Mutations in a minibinder against an alphaproteobacterial RNA polymerase sigma factor

Target, an RNA polymerase sigma factor from Alphaproteobacteria: MAAKADWEAALRGDRAAFQAIVTPHLKELFEAARRELQYRVAIGDLGPDDLAPEELAGEVLIRAWQDRHRRPPGVGTRAWLLALLFRVVDDIVRREARFRNLARVSLEAPVPAEPVYDDDESF

Starting minibinder: SEEEYKSAKKQRREAMAAIFKNILKVQAIEKAGGEDEEKEIAEAKKKLLESLQEIKKKYLEKSGEVDFEIVASHKTVPVKMLEIFV

The two are predicted to dock like this:
């Protein structure tokens, strides 16, 4: 009952409602993020210093807020957050791979200053 | 430079750890069930905000125009978390 009403309020921009919806799942999200990052480091998709579980969980929560209107009917909050986790980590891995590829290309080209690629602002 | 990039990533990680820790503290206070928890929650949120404003200020001092734009306008995870949870 509260969850449906909270989602409607969150869709209208009520941040407190969104917080109430996601807060019960935060520890599970964090643990899933930690496991996923351990896996991605083990297979070489990420270096051990590229991303912390808190950062991954935070990006999942931001994505959930931004895309709250796109949550499919019938998908509960827990399942949706976990699905977002995998999409978000894939996006981050691709972003890091693009950064590494651009750095490699710069080393093959004449050695110019190319600070645009330290686009931490892509953060 | 590469050292600056690594430092910025470390600072972002530290900021996110602080944010997440304080969100979990608020959750734990609420779950403990005291009826006067609103004051403790407000104090925890204020402390979180103050910590993150100091980190944001440090970013502005360290980098010029580019870092300011990142912190002020774009996909900076700590700033966006503040917007949602504070």
């Amino acid at each position: 009952m509260a969850a449906k009403a909270d989602w409607e309020a969150a869709l209208r921009g009520d941040r407190a409602a969104f917080q109430a919806i996601v807060t019960p799942h935060l520890k599970e999200l964090f643990e899933a993020a930690r496991r996923e990052l351990q896996y991605r480091v083990a297979i070489g998709d990420l270096g051990p210093d590229d991303l912390a579980p808190e950062e991954l969980a935070g990006e999942v929560l931001i994505r959930a807020w931004q895309d709250r209107h796109r949550r499919p009917p019938g998908v509960g909050t827990r399942a949706w957050l976990l699905a977002l986790l995998f999409r978000v980590v894939d996006d981050i891995v691709r972003r890091e791979a693009r950064f590494r590829n651009l750095a490699r290309v710069s080393l093959e080209a004449p050695v110019p200053a190319e600070p645009v690629y330290d686009d931490d602002e892509s953060f | 430079s590469e050292e600056e990039y690594k430092s910025a990533k470390k600072q972002r990680r530290e900021a996110m750890a602080a944010i997440f820790k304080n969100i979990l503290k608020v959750q734990a206070i609420e779950k403990a069930g005291g009826e006067d928890e609103e004051k403790e929650i407000a104090e925890a949120k204020k402390k979180l905000l103050e910590s993150l404003q100091e980190i944001k200020k440090k970013y502005l001092e360290k980098s010029g125009e580019v870092d300011f734009e990142i912190v002020a306008s774009h996909k900076t995870v700590p700033v966006k978390m503040l917007e949602i949870f504070v």

All structures and outcomes were computed rather than measured, so every effect on binding is a prediction.

Round 1. The starting binder received Y5R/A17K/K80Q. In helix 1, Tyr5 grazed target Glu96 and Phe99, and Ala17 lay against target Glu54; in helix 3, Lys80 rested on target Ile62. The variant scored above the start and became the reference. Arg5 made no lasting contact, Lys17 stayed against Glu54, and Gln80 kept Ile62 while adding a hydrogen bond to target Gln66. Binder Arg13 lost its salt bridge to target Asp49. The new hydrogen bond or the positive charge near Glu54 may have helped, but neither was tested alone.

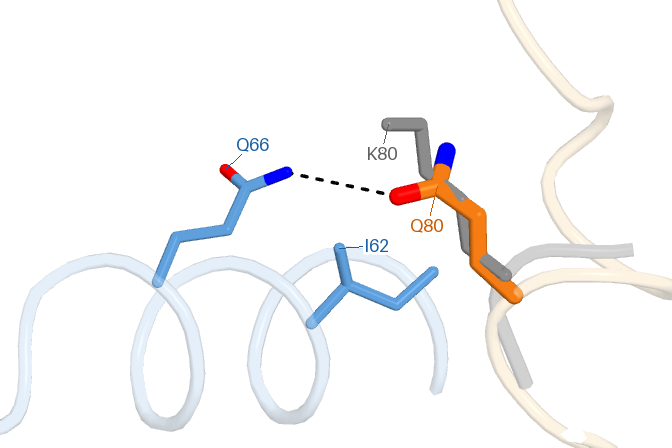
K80Q beside target Ile62 and Gln66, with the old side chain in gray, the new one in orange and target residues in blue. These views use one predicted model apiece and draw its polar contacts as dashes; a bond that most other predictions lack is treated as absent in the text.

Round 2. Q11M/F68K/V77M changed binder Gln11 (helix 1) and Phe68 (helix 3), neither in steady contact with the target, and Val77 (helix 3), which touched target Glu59 and Ile62. The variant was a better predicted binder and was carried forward. Met77 lay against target Glu55 and Ile62, binder Phe20 gained contact with target Leu61, and Met11 and Lys68 stayed off the interface. The longer, flexible methionine may fit this surface better than valine, although the other mutations could have contributed.

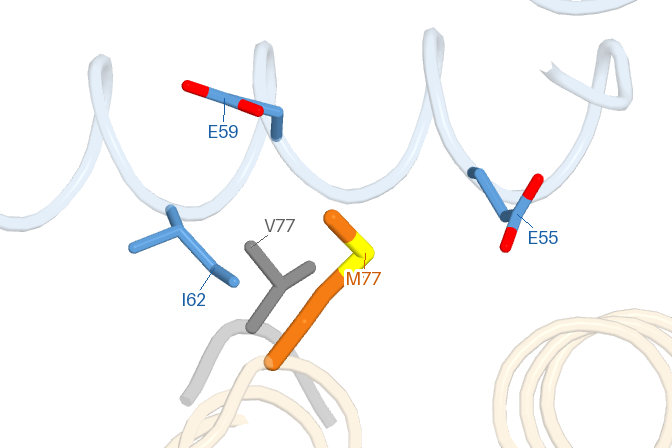
V77M with target Glu55, Glu59 and Ile62.

Round 3. L24K/E83S/I84V altered binder Leu24, which met target Leu26 from helix 1, and Glu83 and Ile84 in helix 3, which made backbone hydrogen bonds to target Arg15 and Gln19, respectively. Ile84 also nestled against target Phe18, Ile62 and Trp65. The variant scored far below the reference and could not be placed reliably on the target. A charge beside Leu26 and a shorter side chain at position 84 may both have weakened nonpolar packing.

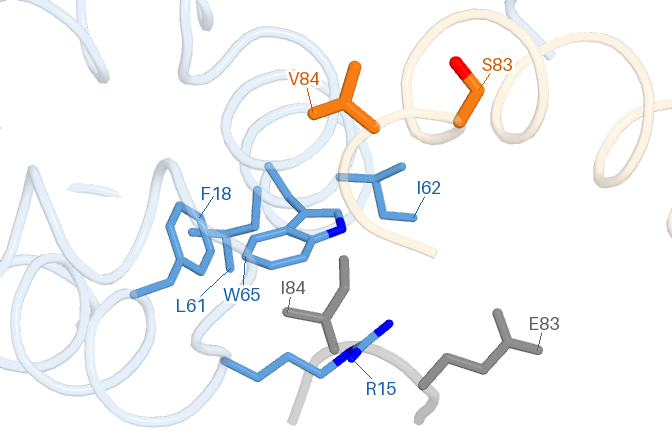
I84V and E83S, superimposed on the reference pose, with target Arg15, Phe18, Leu61, Ile62 and Trp65.

Round 4. I19V/F20W/L24D fell within binder helix 1. Ile19 had no regular partner, Phe20 lay across target Glu54, Ala57, Gly58 and Leu61, and Leu24 touched target Leu26. The set was predicted to be severely damaging and was dropped. No dependable binding mode emerged. Tryptophan may be too large for the phenylalanine site, and aspartate is a poor neighbor for leucine, but these effects were not separated.

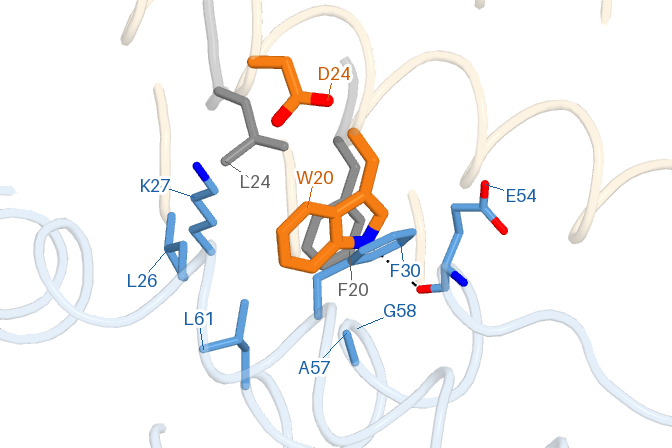
F20W and L24D among target residues including Leu26, Phe30, Glu54, Ala57 and Leu61.

Round 5. F85T replaced the ring at the end of binder helix 3, which contacted target Gln19, Val22 and Leu61. The mutation was expected to hurt greatly and was not kept. Thr85 made a backbone hydrogen bond to Gln19 but gave up the ring's packing. Nearby, binder Gln80, Met81 and Ile84 lost contacts with target Gln66, Ile62 and Phe18, respectively. Gains elsewhere, including a salt bridge from binder Arg5 to target Glu96, did not compensate. Threonine is probably too small and polar to cover this patch.

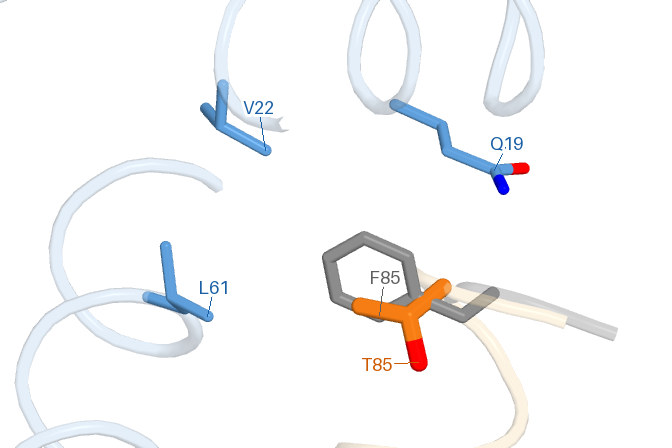
F85T with target Gln19, Val22 and Leu61.

Round 6. H74F exchanged a histidine in binder helix 3 that leaned on target Phe123. The variant was superior by the score and became the reference. Phe74 had no persistent target contact, and the hydrogen bond from binder Gln80 to target Gln66 disappeared. The contacts do not explain the gain, though they suggest that this bond was dispensable.

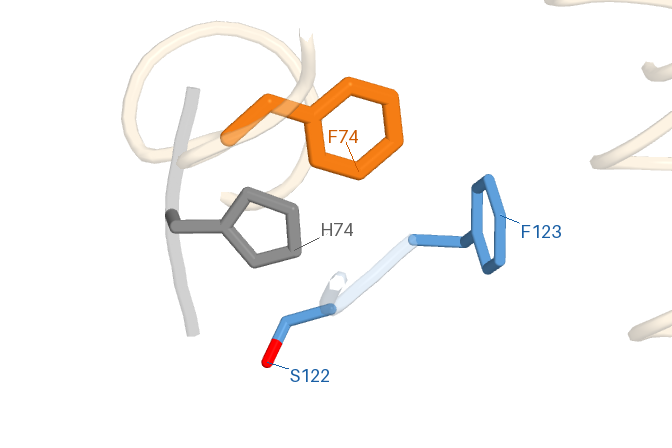
H74F with target Ser122 and Phe123.

Round 7. M16Y put an aromatic ring in binder helix 1, where Met16 lay along target Glu54 and Glu55. The variant was a much poorer predicted binder and was set aside. Tyr16 contacted target Glu55, Gly58 and Ile62. Binder Arg12 gained a salt bridge to target Glu59, but binder Phe20 and Met77 parted from Gly58 and Glu55, respectively. The rigid ring may have disturbed neighboring packing that methionine accommodated.

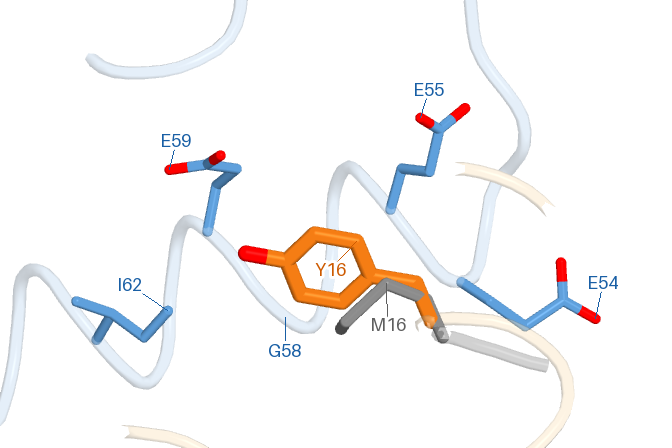
M16Y with target Glu54, Glu55, Gly58, Glu59 and Ile62.

Round 8. R13F/M16R/K17R changed the part of binder helix 1 facing an acidic stretch of the target. Arg13 hydrogen-bonded to the backbone of target Asp49, touched Ala52 and formed a salt bridge with Glu55. Binder Met16 met target Glu54 and Glu55, and binder Lys17 also met Glu54. The variant was far inferior by the score, and its position on the target was uncertain. Phenylalanine cannot reproduce the polar bonds of Arg13, and arginine may not pack as Met16 did; either could have contributed.

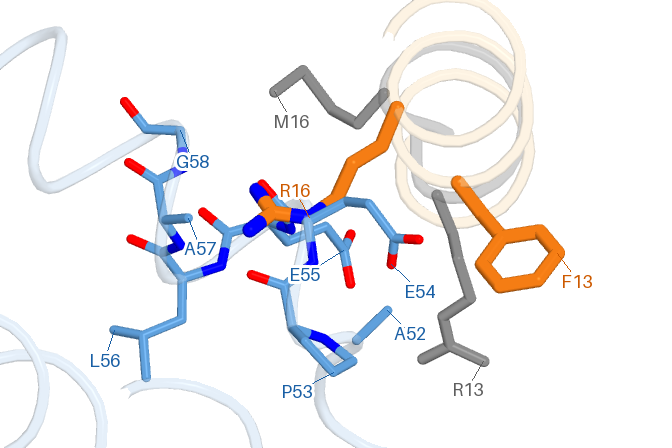
R13F and M16R, overlaid on the reference pose, with target residues Ala52 through Gly58.

Round 9. K9D/M16I/Q27L affected binder helix 1, where Lys9 formed a salt bridge with target Glu96, Met16 rested on target Glu54 and Glu55, and Gln27 touched target Thr23 and hydrogen-bonded to its backbone. The variant scored far below the reference. The binder shifted, leaving Asp9 without a partner, Ile16 against target Gly58 and Ile62, and Leu27 against target Leu26. Binder Arg12 switched its salt bridge from target Glu55 to Glu59, and binder Arg13 moved its hydrogen bond from the backbone of target Asp49 to that of Asp50. Lost polar anchors and a branched side chain at position 16 may together have unseated the helix.

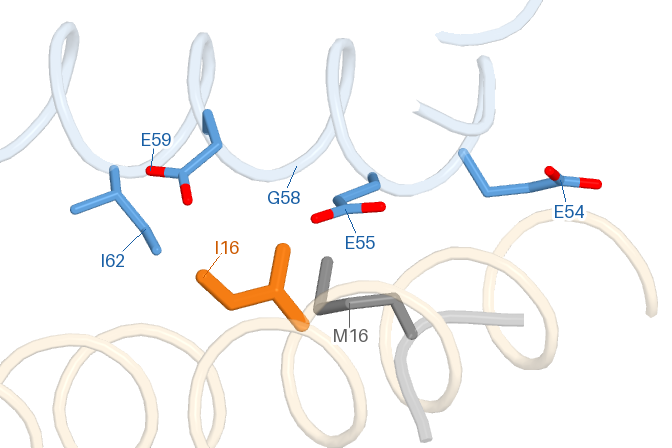
M16I with target Glu54, Glu55, Gly58, Glu59 and Ile62.

Round 10. F85Y added a hydroxyl to the binder ring that sat against target Gln19, Val22 and Leu61. It was predicted to be highly damaging and was discarded. Tyr85 hydrogen-bonded to target Thr23 and touched Gln19 and Leu26, but it left Val22 and Leu61 as the binder moved. The hydroxyl's need for a polar partner may have drawn the ring out of its site. As with threonine, a hydrogen bond appeared to be a poor exchange for nonpolar packing.

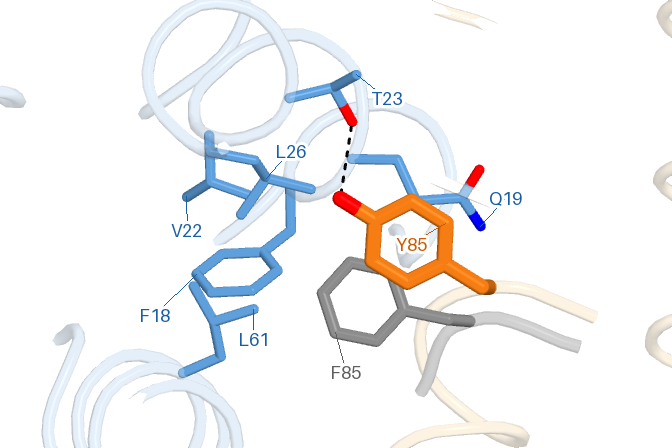
F85Y with target Phe18, Gln19, Val22, Thr23, Leu26 and Leu61.

Round 11. F20K placed a positive charge where binder Phe20 covered target Glu54, Ala57, Gly58 and Leu61. The variant was a far poorer predicted binder, so Phe20 stayed. Lys20 formed a salt bridge with Glu54 and touched target Phe30, but no longer contacted Ala57, Gly58 or Leu61. Alanine and glycine leave a shallow surface on a helix, which a phenyl ring probably covers better than a slender, charged chain.

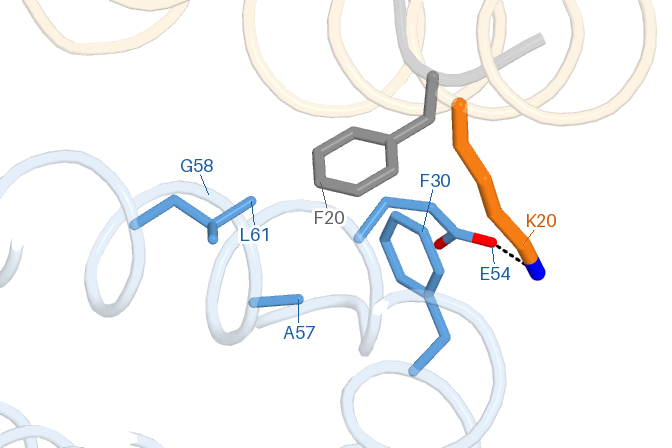
F20K with target Phe30, Glu54, Ala57, Gly58 and Leu61.

Round 12. V26N introduced a polar amide in binder helix 1, at a valine with no steady target contact. The mutation was predicted to be advantageous and joined the reference. Asn26 also stayed clear of the target, so the contacts offer no explanation; an effect on the binder's own surface is possible.

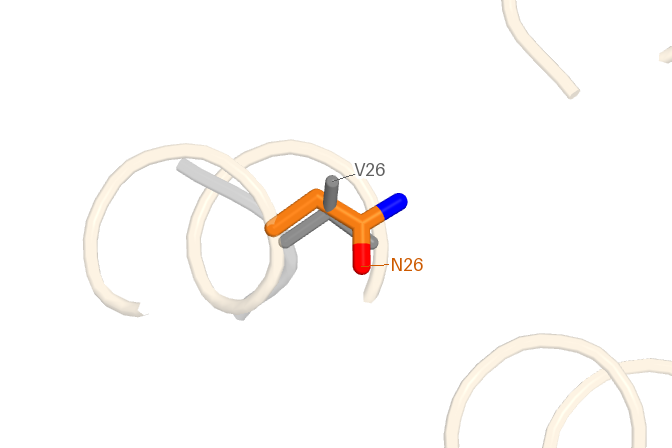
V26N, with no target residue near enough to be drawn.

Round 13. N22A/V79A/V86F changed binder Asn22 in helix 1, Val79 in helix 3 and the terminal Val86, none of which consistently touched the target. The variant was inferior by the score and was not retained. The new residues made no lasting target contacts either. The cost may have arisen within the binder and could not be assigned to one mutation.

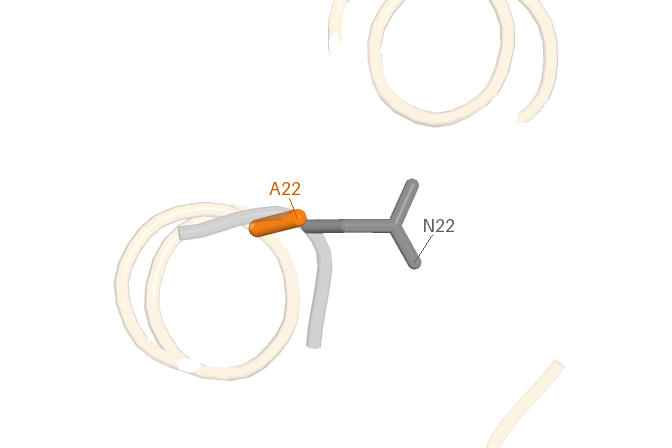
N22A, with no target residue within drawing range.

Round 14. F20K/S73V/I84Q involved binder helices 1 and 3. Phe20 covered target Glu54, Ala57, Gly58 and Leu61, while Ser73 only brushed target Phe123. Ile84 met target Phe18, Ile62 and Trp65 and made a backbone hydrogen bond to Gln19. The combination was expected to hurt severely and was dropped. The modeled complex was too uncertain to interpret. F20K had been very costly alone, and a polar glutamine in the nonpolar site of Ile84 may have added to the loss.

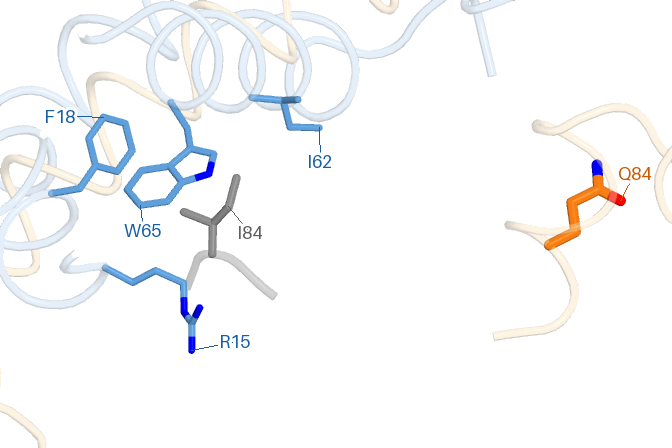
I84Q, placed on the reference pose, with target Arg15, Phe18, Ile62 and Trp65.

Round 15. M16Q substituted a polar side chain of similar length for binder Met16, which lay against target Glu54 and Glu55. The variant scored far below the reference. Gln16 kept those partners, but binder Phe20 lost target Gly58, binder Arg12 approached the like-charged target Arg95, and binder Met77 picked up target Glu59. Taken with the tyrosine result, this suggests that the site favors both the flexibility and the nonpolar character of methionine.

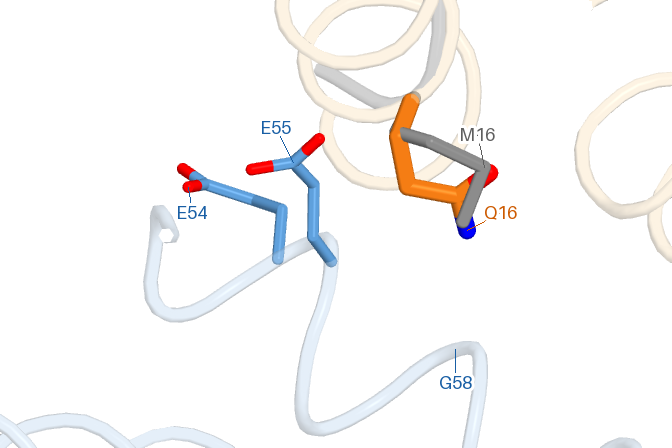
M16Q with target Glu54, Glu55 and Gly58.

Round 16. I41K put a charge in binder helix 2, where Ile41 had no regular contact with the target. The variant was a poorer predicted binder, and the reference stood. Lys41 likewise remained off the interface. The contacts leave the loss unexplained, although isoleucine may support packing between the binder's helices.

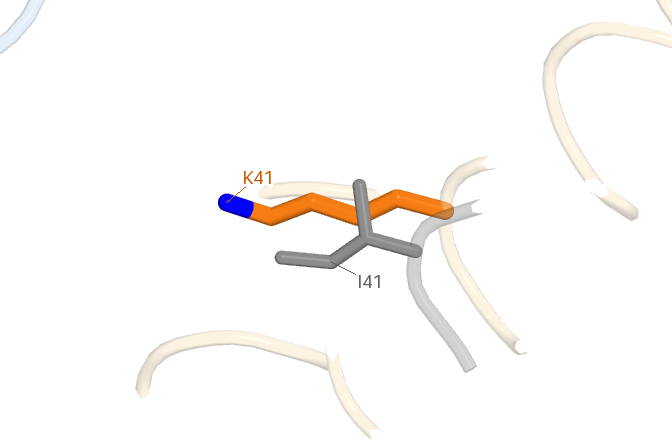
I41K, with no target residue close enough to show.

The best design was the reference established in round 12, carrying Y5R/Q11M/A17K/V26N/F68K/H74F/V77M/K80Q. It scored far above the starting binder, and its interface was predicted with confidence.

Final sequence: SEEERKSAKKMRREAMKAIFKNILKNQAIEKAGGEDEEKEIAEAKKKLLESLQEIKKKYLEKSGEVDKEIVASFKTMPVQMLEIFV

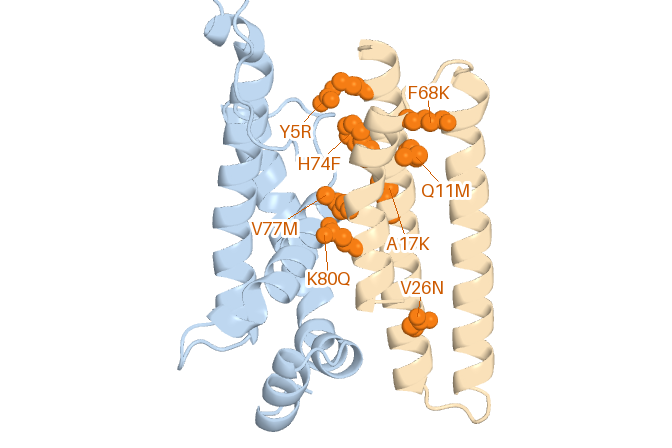
The final complex, with the target in pale blue, the binder in pale orange and side chains that differ from the start as orange spheres.

The predictions favor a largely nonpolar interface carried by binder helices 1 and 3. Single mutations gave the clearest evidence for phenylalanine at position 20, over target Ala57, Gly58 and Leu61; phenylalanine at 85, against target Val22 and Leu61; and methionine at 16, along target Glu54 and Glu55. Binder Met77, Met81 and Ile84 extend this surface around target Ile62, with Ile84 also reaching target Phe18 and Trp65. Their requirements are less certain, because positions 77 and 84 changed only in combinations and 81 was never varied.

Around that core, the models favor keeping binder Arg12 and Arg13 paired with target Glu55, and binder Gln27 bonded to the backbone of target Thr23. They disfavor trading core packing for a new hydrogen bond or salt bridge, and placing a bulky ring or polar amide at position 16. Positions away from the target deserve attention too, since mutations there moved predicted binding in both directions.